Nanobody variants against a bacterial very-short-patch-repair endonuclease

The target was a bacterial very-short-patch-repair endonuclease: MPEYKELLSRARKLRHDMTKEERHLWYDFLRGYSPRFSRQKLVAPYILDFYCCAAGLAVELDGGQHYEDAGKAYDERRTAYLQQQGIQVLRFSNLDIIRNFDGVCRQLDIEVKKRLAEKSRQP

The starting nanobody, numbered sequentially along its chain: EVQLVESGGRLVRTGGSLRLSCAASGFTSSIKTMGWFRQAPGKEREVVAAIILFNGNTWHADFVKGRFTISRDNAKNTVYLQMNSLKPEDTAVYYCAALKAYVPFDSEDDADYWGQGTQVTVSS

Here is the predicted structure of the unmutated complex.
């Protein structure tokens, strides 16, 4: 059963080798955000760029380390699987990070709060 | 180009209350987080509280939880530290600090701007 152990090893490597845009979002916003986000979270068989468990929210960047091999069909399967796990996916481009970081942070805050309100209303 | 000016520090009795203010001026659009540090004589400067300006999210050090509350008035570019149930060990110079990122402070090395400090003295 090496597949889970291999996925964990890959997730650790991705955390070490973050892109410039991933580092910007993490160190300048998400690392201090409440509720807590994780980096390169394993939700087998997928690895999520950033994940807030309390909100059931994944945040993914275009050009993130795992996105490079994504096709439309792959993205649709990934999103459908994550929805089955109660995880919503919010996606930004690297240009959003570079050129409108303040807007990204504000939109993230809005979406997290929306998800928290939805989850608290419906046990 | 950002100036931080603290006010409100004074002598108060044990159990008393005090509100500190910090007004930011200059290029204030660059600052994303404001907060308070304190430094007692012979001690390192330590984080007291922080607030993320755009959404109002706050952080308070464990040693002040339940007693101190940070708040903001974005129209005035001002943050406040409401200090209740003051103890002699709260005696310190209190410094306002600002940071260009949307995160609370980990240490004094994170701050981009500092105020001059305001003395708070709590007598027995």
């Amino acid at each position: 059963m090496p597949e889970y152990k291999e996925l964990l090893s890959r997730a650790r490597k991705l955390r070490h080798d973050m892109t410039k845009e991933e580092r910007h979002l993490w160190y300048d916003f998400l690392r201090g955000y409440s509720p807590r986000f994780s980096r390169q979270k394993l939700v087998a068989p997928y690895i999520l760029d950033f994940y807030c468990c309390a909100a059931g929210l994944a945040v993914e960047l275009d050009g993130g380390q795992h996105y490079e091999d994504a096709g439309k069909a792959y993205d649709e399967r990934r999103t459908a699987y994550l929805q089955q796990q109660g995880i919503q996916v919010l996606r930004f481009s690297n240009l959003d990070i570079i050129r409108n970081f303040d807007g990204v942070c504000r939109q993230l805050d809005i979406e997290v709060k929306k998800r928290l309100a939805e989850k608290s209303r419906q046990p | 180009e950002v100036q931080l000016v603290e006010s409100g520090g004074r002598l108060v009795r044990t159990g008393g209350s005090l509100r500190l203010s910090c007004a930011a001026s200059g290029f204030t659009s660059s600052i994303k987080t404001m907060g308070w540090f304190r430094q007692a004589p012979g001690k390192e400067r330590e984080v007291v509280a922080a607030i993320i300006l755009f959404n109002g999210n706050t952080w308070h050090a464990d040693f002040v939880k339940g007693r101190f509350t940070i708040s903001r008035d974005n129209a005035k570019n001002t943050v406040y530290l409401q200090m209740n149930s003051l103890k002699p060990e709260d005696t310190a110079v209190y410094y306002c600090a600002a940071l260009k990122a949307y995160v609370p402070f980990d240490s004094e090395d994170d701050a981009d701007y500092w105020g001059q400090g305001t003395q708070v003295t709590v007598s027995s």

All structures and outcomes here were predicted by computer, and none was measured in an experiment.

The sequence containing F54Y and N55D, both in CDR2, was predicted to bind far more loosely than the starting design, which remained the reference. Binder F54 had rested against target F29, C105, R106 and D109, while binder N55 had hydrogen-bonded to D109. The variant could not be placed reliably. An added hydroxyl and a negative charge beside D109 may both have been unwelcome, but this pair could not separate them.

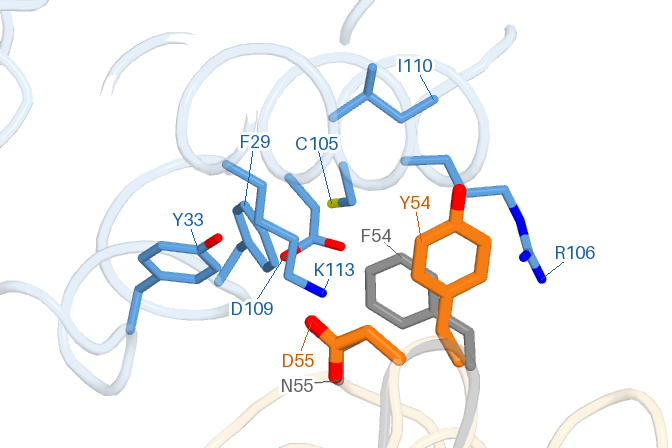
F54Y and N55D laid onto the reference pose, with old side chains in gray, new ones in orange, and target residues including F29, C105, R106 and D109 in blue. Throughout, dashed lines are the polar contacts of just the one model drawn; a bond that most other predictions lack is treated as absent in the text.

The F54H mutant looked like a large step backward in the prediction. No dependable pose emerged to show what the histidine touched. Its smaller, more polar ring was probably a poor substitute for phenylalanine against the nonpolar side chains of target F29 and C105.

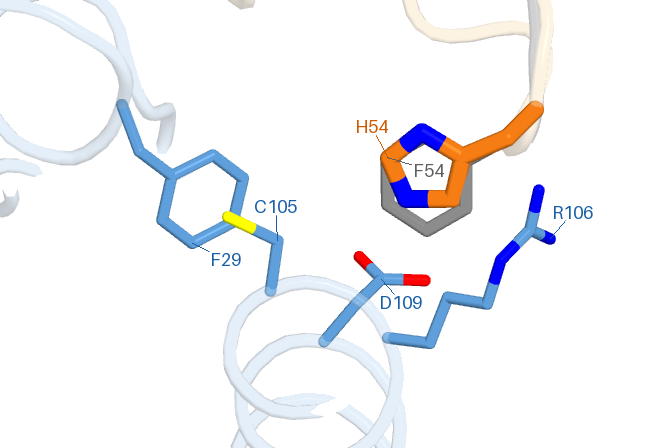
F54H laid onto the reference pose, beside target F29, C105, R106 and D109.

The Y102I variant, in CDR3, looked like a far worse predicted binder than the reference. Binder Y102 had lain against target F29, F101, D102 and C105, hydrogen-bonded to D102, and made a backbone-to-backbone hydrogen bond with target D28. The variant's placement was uncertain. Isoleucine is hydrophobic but has neither a flat ring nor a hydroxyl, which suggested that hydrophobicity alone was not enough here.

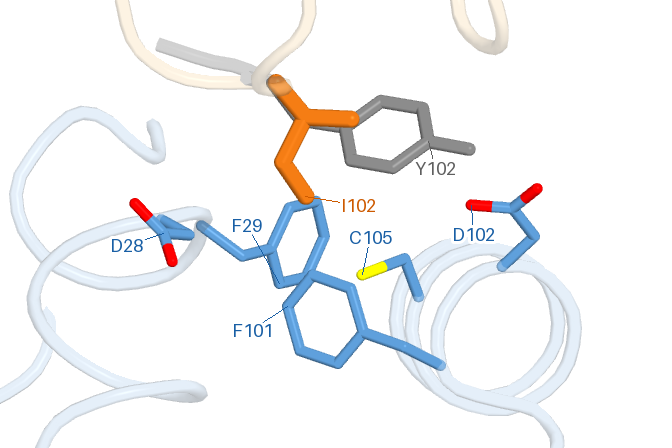
Y102I laid onto the reference pose, among target D28, F29, F101, D102 and C105.

The takeaway for N55S was that predicted binding deteriorated. Binder N55 had both touched and hydrogen-bonded to target D109, whereas the serine variant had no trustworthy pose. Serine can also donate a hydrogen bond, but it may have been too short to reach the same carboxylate.

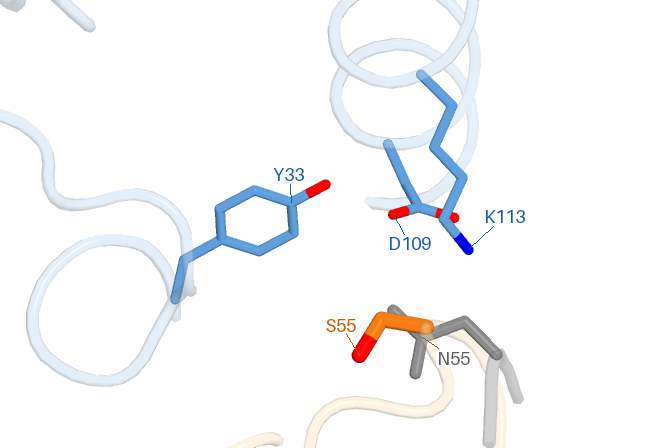
N55S with target Y33, D109 and K113.

With Y102F and V103H together, modelled engagement with the target faded sharply. The first mutation removed the hydroxyl from the tyrosine that had hydrogen-bonded to target D102. The second put a bulkier, polar ring where binder V103 had fitted against target D28, F29 and R31. The new contacts could not be established, and either change may have contributed.

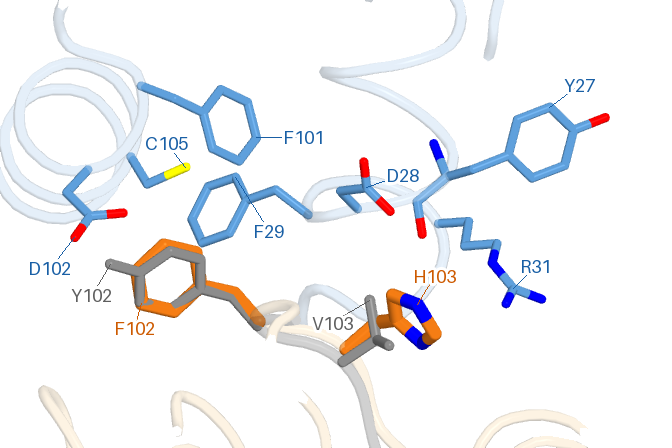
Y102F and V103H with target residues including D28, F29, R31, F101 and D102.

The sequence containing N55D alone was predicted to bind the target far more loosely. It gave no reliable pose, but aspartate is nearly the shape of asparagine, so the likely cause was replacing a hydrogen-bond donor with a negative charge next to target D109. This mutation was therefore enough for a large loss without F54Y, whose own effect stayed unknown.

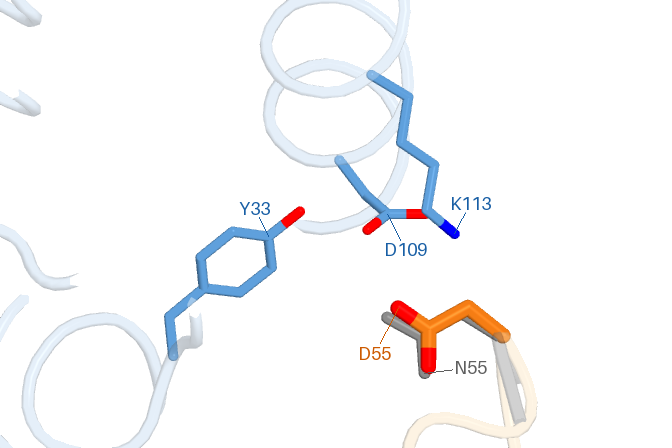
N55D laid onto the reference pose, near target Y33, D109 and K113.

The F54E and N55K double mutant looked like a major step backward in predicted binding. Lysine might in principle have paired with target D109, but there was no credible pose to support that. Glutamate removed the aromatic ring from target F29 and C105 and brought an acid near D109, which could have outweighed any such benefit. Neither mutation was tested alone.

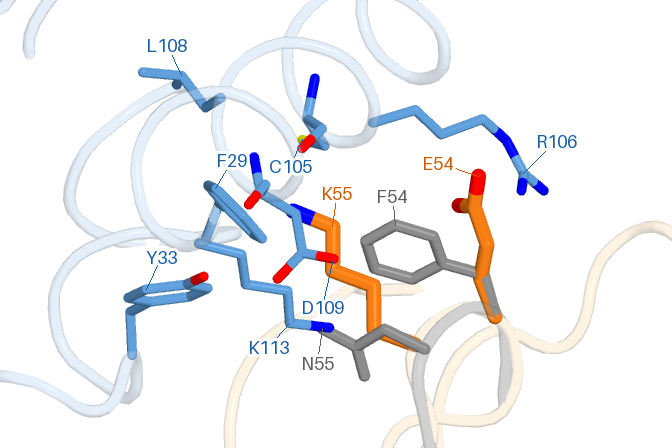
F54E and N55K laid onto the reference pose, with target residues including F29, C105, R106, D109 and K113.

The P104N variant was modelled as a much worse binder than the reference. Binder P104, in CDR3, had sat against target G32, and the asparagine variant could not be positioned with confidence. Proline may have mattered both for fitting closely against a glycine and for restricting the backbone of the loop carrying binder Y102 and V103.

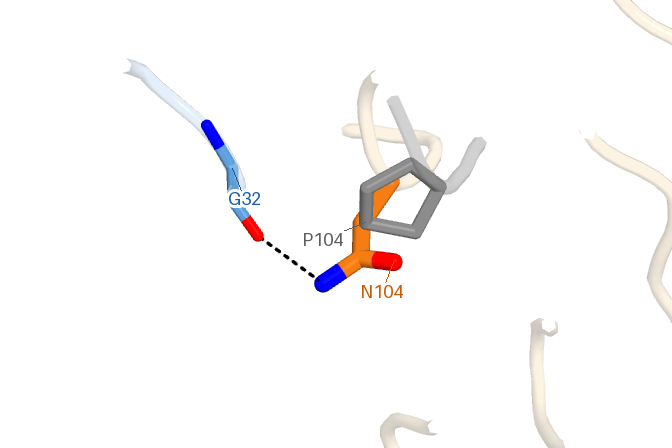
P104N beside target G32.

For L99R and D106E, both in CDR3, the takeaway was that predicted binding improved, and this variant became the reference. Binder E106 kept the salt bridge that D106 had made with target R31. Binder L99 had made no consistent contact, while R99 put a positive charge near that same target arginine. Target D28 also lost its contact with binder A101 and its backbone hydrogen bond with binder Y102. These contacts did not explain the gain. The longer glutamate may have reached R31 more comfortably, but neither mutation could be credited separately.

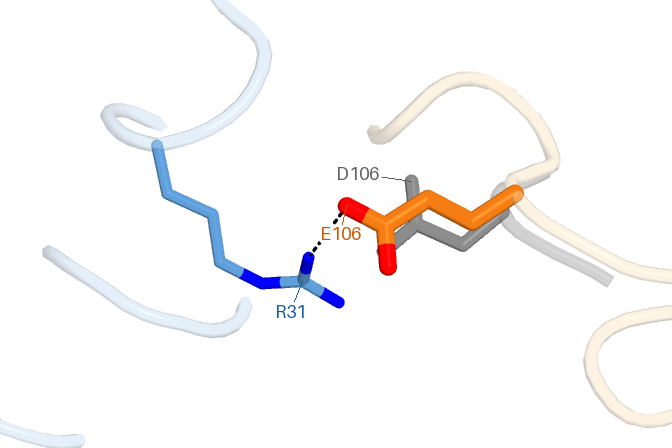
D106E beside target R31.

The Y102F variant's engagement with the target likely faded, as computed against the new reference. Binder F102 still touched target F29, D102 and C105, but the hydrogen bond to D102 and the contact with target F101 were gone. Binder F54 also lost touch with C105. Because only a hydroxyl had been removed, that group appeared to help seat the ring as well as supply a polar bond.

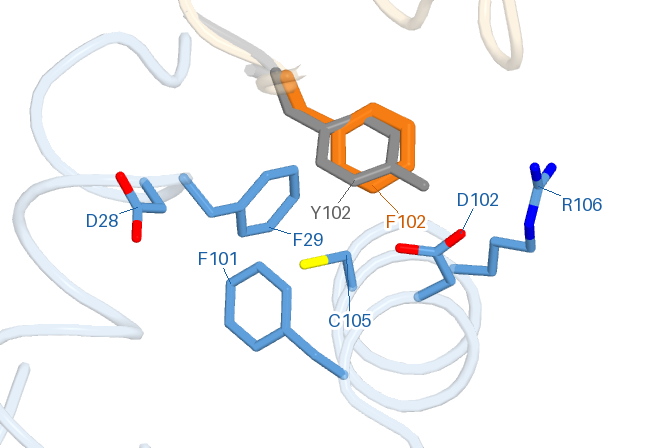
Y102F among target D28, F29, F101, D102, C105 and R106.

The sequence containing N57Q, in CDR2, was predicted to bind more tightly and became the reference, with L99R and D106E retained. Binder N57 had hydrogen-bonded to the backbone of target S34, in a loop. Q57 kept that bond and also packed against S34, perhaps thanks to its extra methylene. In CDR3, binder A101 regained contact with target D28, Y102 recovered its backbone bond to D28, and V103 gained contact with target R31, suggesting that the whole binder sat more snugly.

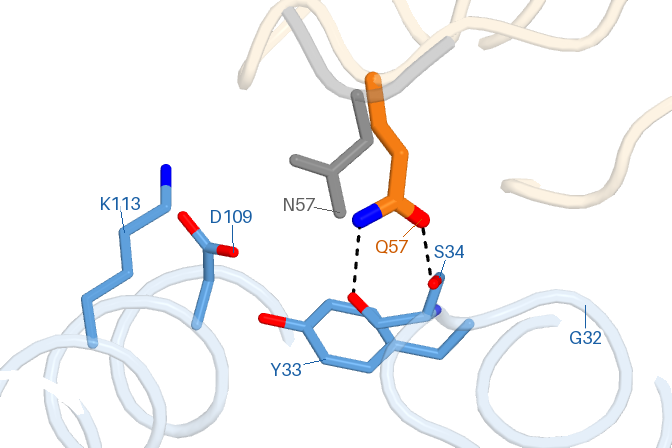
N57Q with target G32, Y33, S34, D109 and K113.

Tried on this reference, the N55S mutant looked like a large step backward in the prediction. Binder S55 made a backbone hydrogen bond to target K113 in place of asparagine's bond and packing with target D109. Binder A101 also came away from target D28, and binder V103 from target F29 and R31. Serine had now fared poorly in two backgrounds, consistent with the D109 contact helping to hold the wider interface in position.

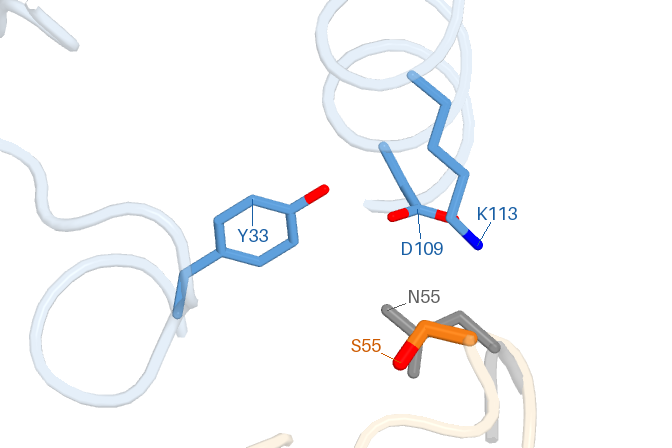
N55S near target Y33, D109 and K113.

The Q57R variant looked like a worse predicted binder than the reference. Binder R57 preserved both the hydrogen bond and the packing with target S34, and added contact with target Y33, so the contacts did not account for the decline. Possible costs were ordering a long, flexible side chain and adding positive charge in the neighbourhood of target K113.

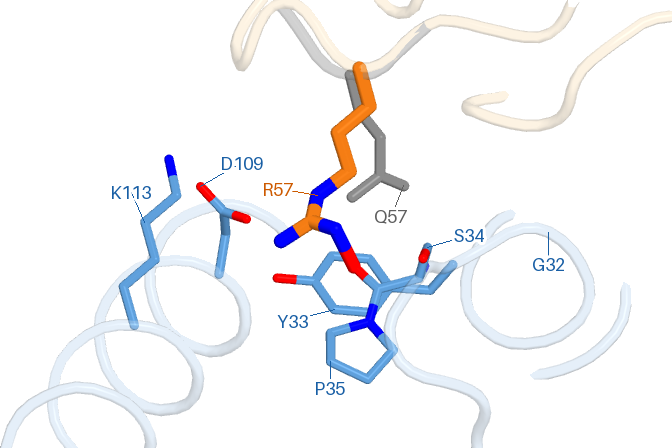
Q57R with target residues including Y33, S34, P35 and K113.

The takeaway for F54T with P104E was that computed binding deteriorated greatly. No pose was firm enough to read contacts from. Threonine probably could not cover the surface that binder F54 had spanned across target F29, C105, R106 and D109, and glutamate replaced the rigid proline at target G32 with a flexible, charged residue. Their shares of the loss were unresolved.

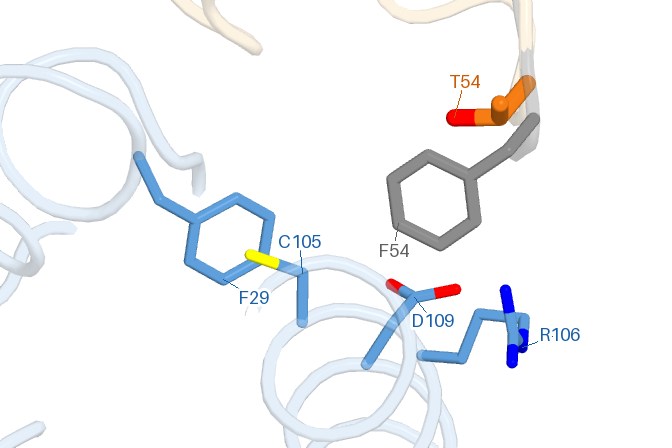
F54T with target F29, C105, R106 and D109.

The Y102V variant's engagement with the target was expected to fade severely. In the reference, binder Y102 had packed against target F29, F101 and C105 and hydrogen-bonded to target D102 and the D28 backbone. The valine variant found no convincing position. As with isoleucine, a branched aliphatic side chain seemed unable to replace the reach and flat face of tyrosine.

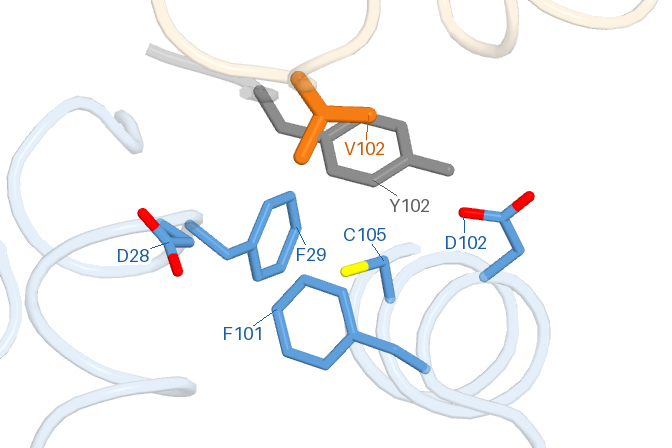
Y102V among target D28, F29, F101, D102 and C105.

The sequence containing V103S was predicted to bind the target far more loosely. Binder V103 had nestled against target D28, F29 and R31, whereas S103 only grazed target Y27 and D28. The small, polar serine apparently lacked the nonpolar bulk needed to fill this spot.

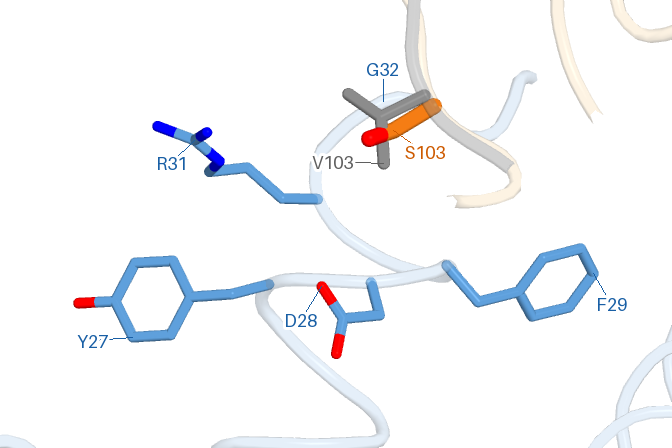
V103S with target Y27, D28, F29, R31 and G32.

The A101V and Y102L double mutant looked like a big step backward in modelled binding. Binder A101 had touched target D28, but the variant's contacts were too uncertain to describe. Valine may have crowded that site, while leucine gave up the tyrosine's ring and hydroxyl. The other substitutions at binder position 102 made Y102L a plausible cause, though the effect of A101V was not isolated.

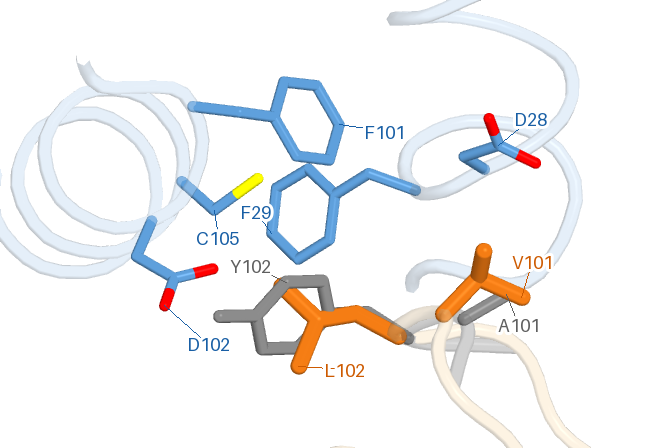
A101V and Y102L with target D28, F29, F101, D102 and C105.

The best design overall carried N57Q, L99R and D106E. It was predicted to bind far better than the starting nanobody, with moderate confidence in its modelled interface.

Its sequence: EVQLVESGGRLVRTGGSLRLSCAASGFTSSIKTMGWFRQAPGKEREVVAAIILFNGQTWHADFVKGRFTISRDNAKNTVYLQMNSLKPEDTAVYYCAARKAYVPFESEDDADYWGQGTQVTVSS

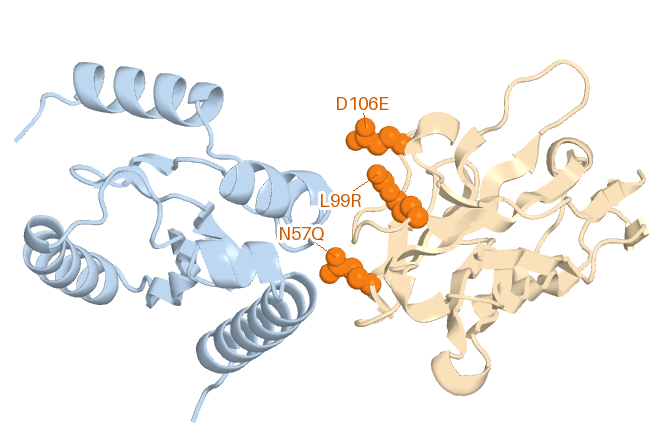
The whole final complex, with the target in pale blue, the binder in pale orange, and the side chains changed by N57Q, L99R and D106E as orange spheres.

Taken together, the predictions favored two aromatic binder residues, F54 and Y102, against the target patch around F29 and C105, with the tyrosine hydroxyl available to target D102. They also favored asparagine at binder position 55 as a neutral donor to target D109, a compact nonpolar valine at 103, and proline at 104 against target G32. At binder position 57, glutamine suited the target's S34 loop better than asparagine or arginine. The best design also had a small alanine at 101 and salt bridges from binder K32 to target D102 and from binder E106 to target R31, although K32 was never varied and E106 was favored only in company with R99.

The predictions argued against aliphatic residues at binder position 102, histidine at 54, serine or an acid at 55, serine at 103 and asparagine at 104. They favored leaving this core intact and making changes around it that preserved the polar contacts with target S34 and R31.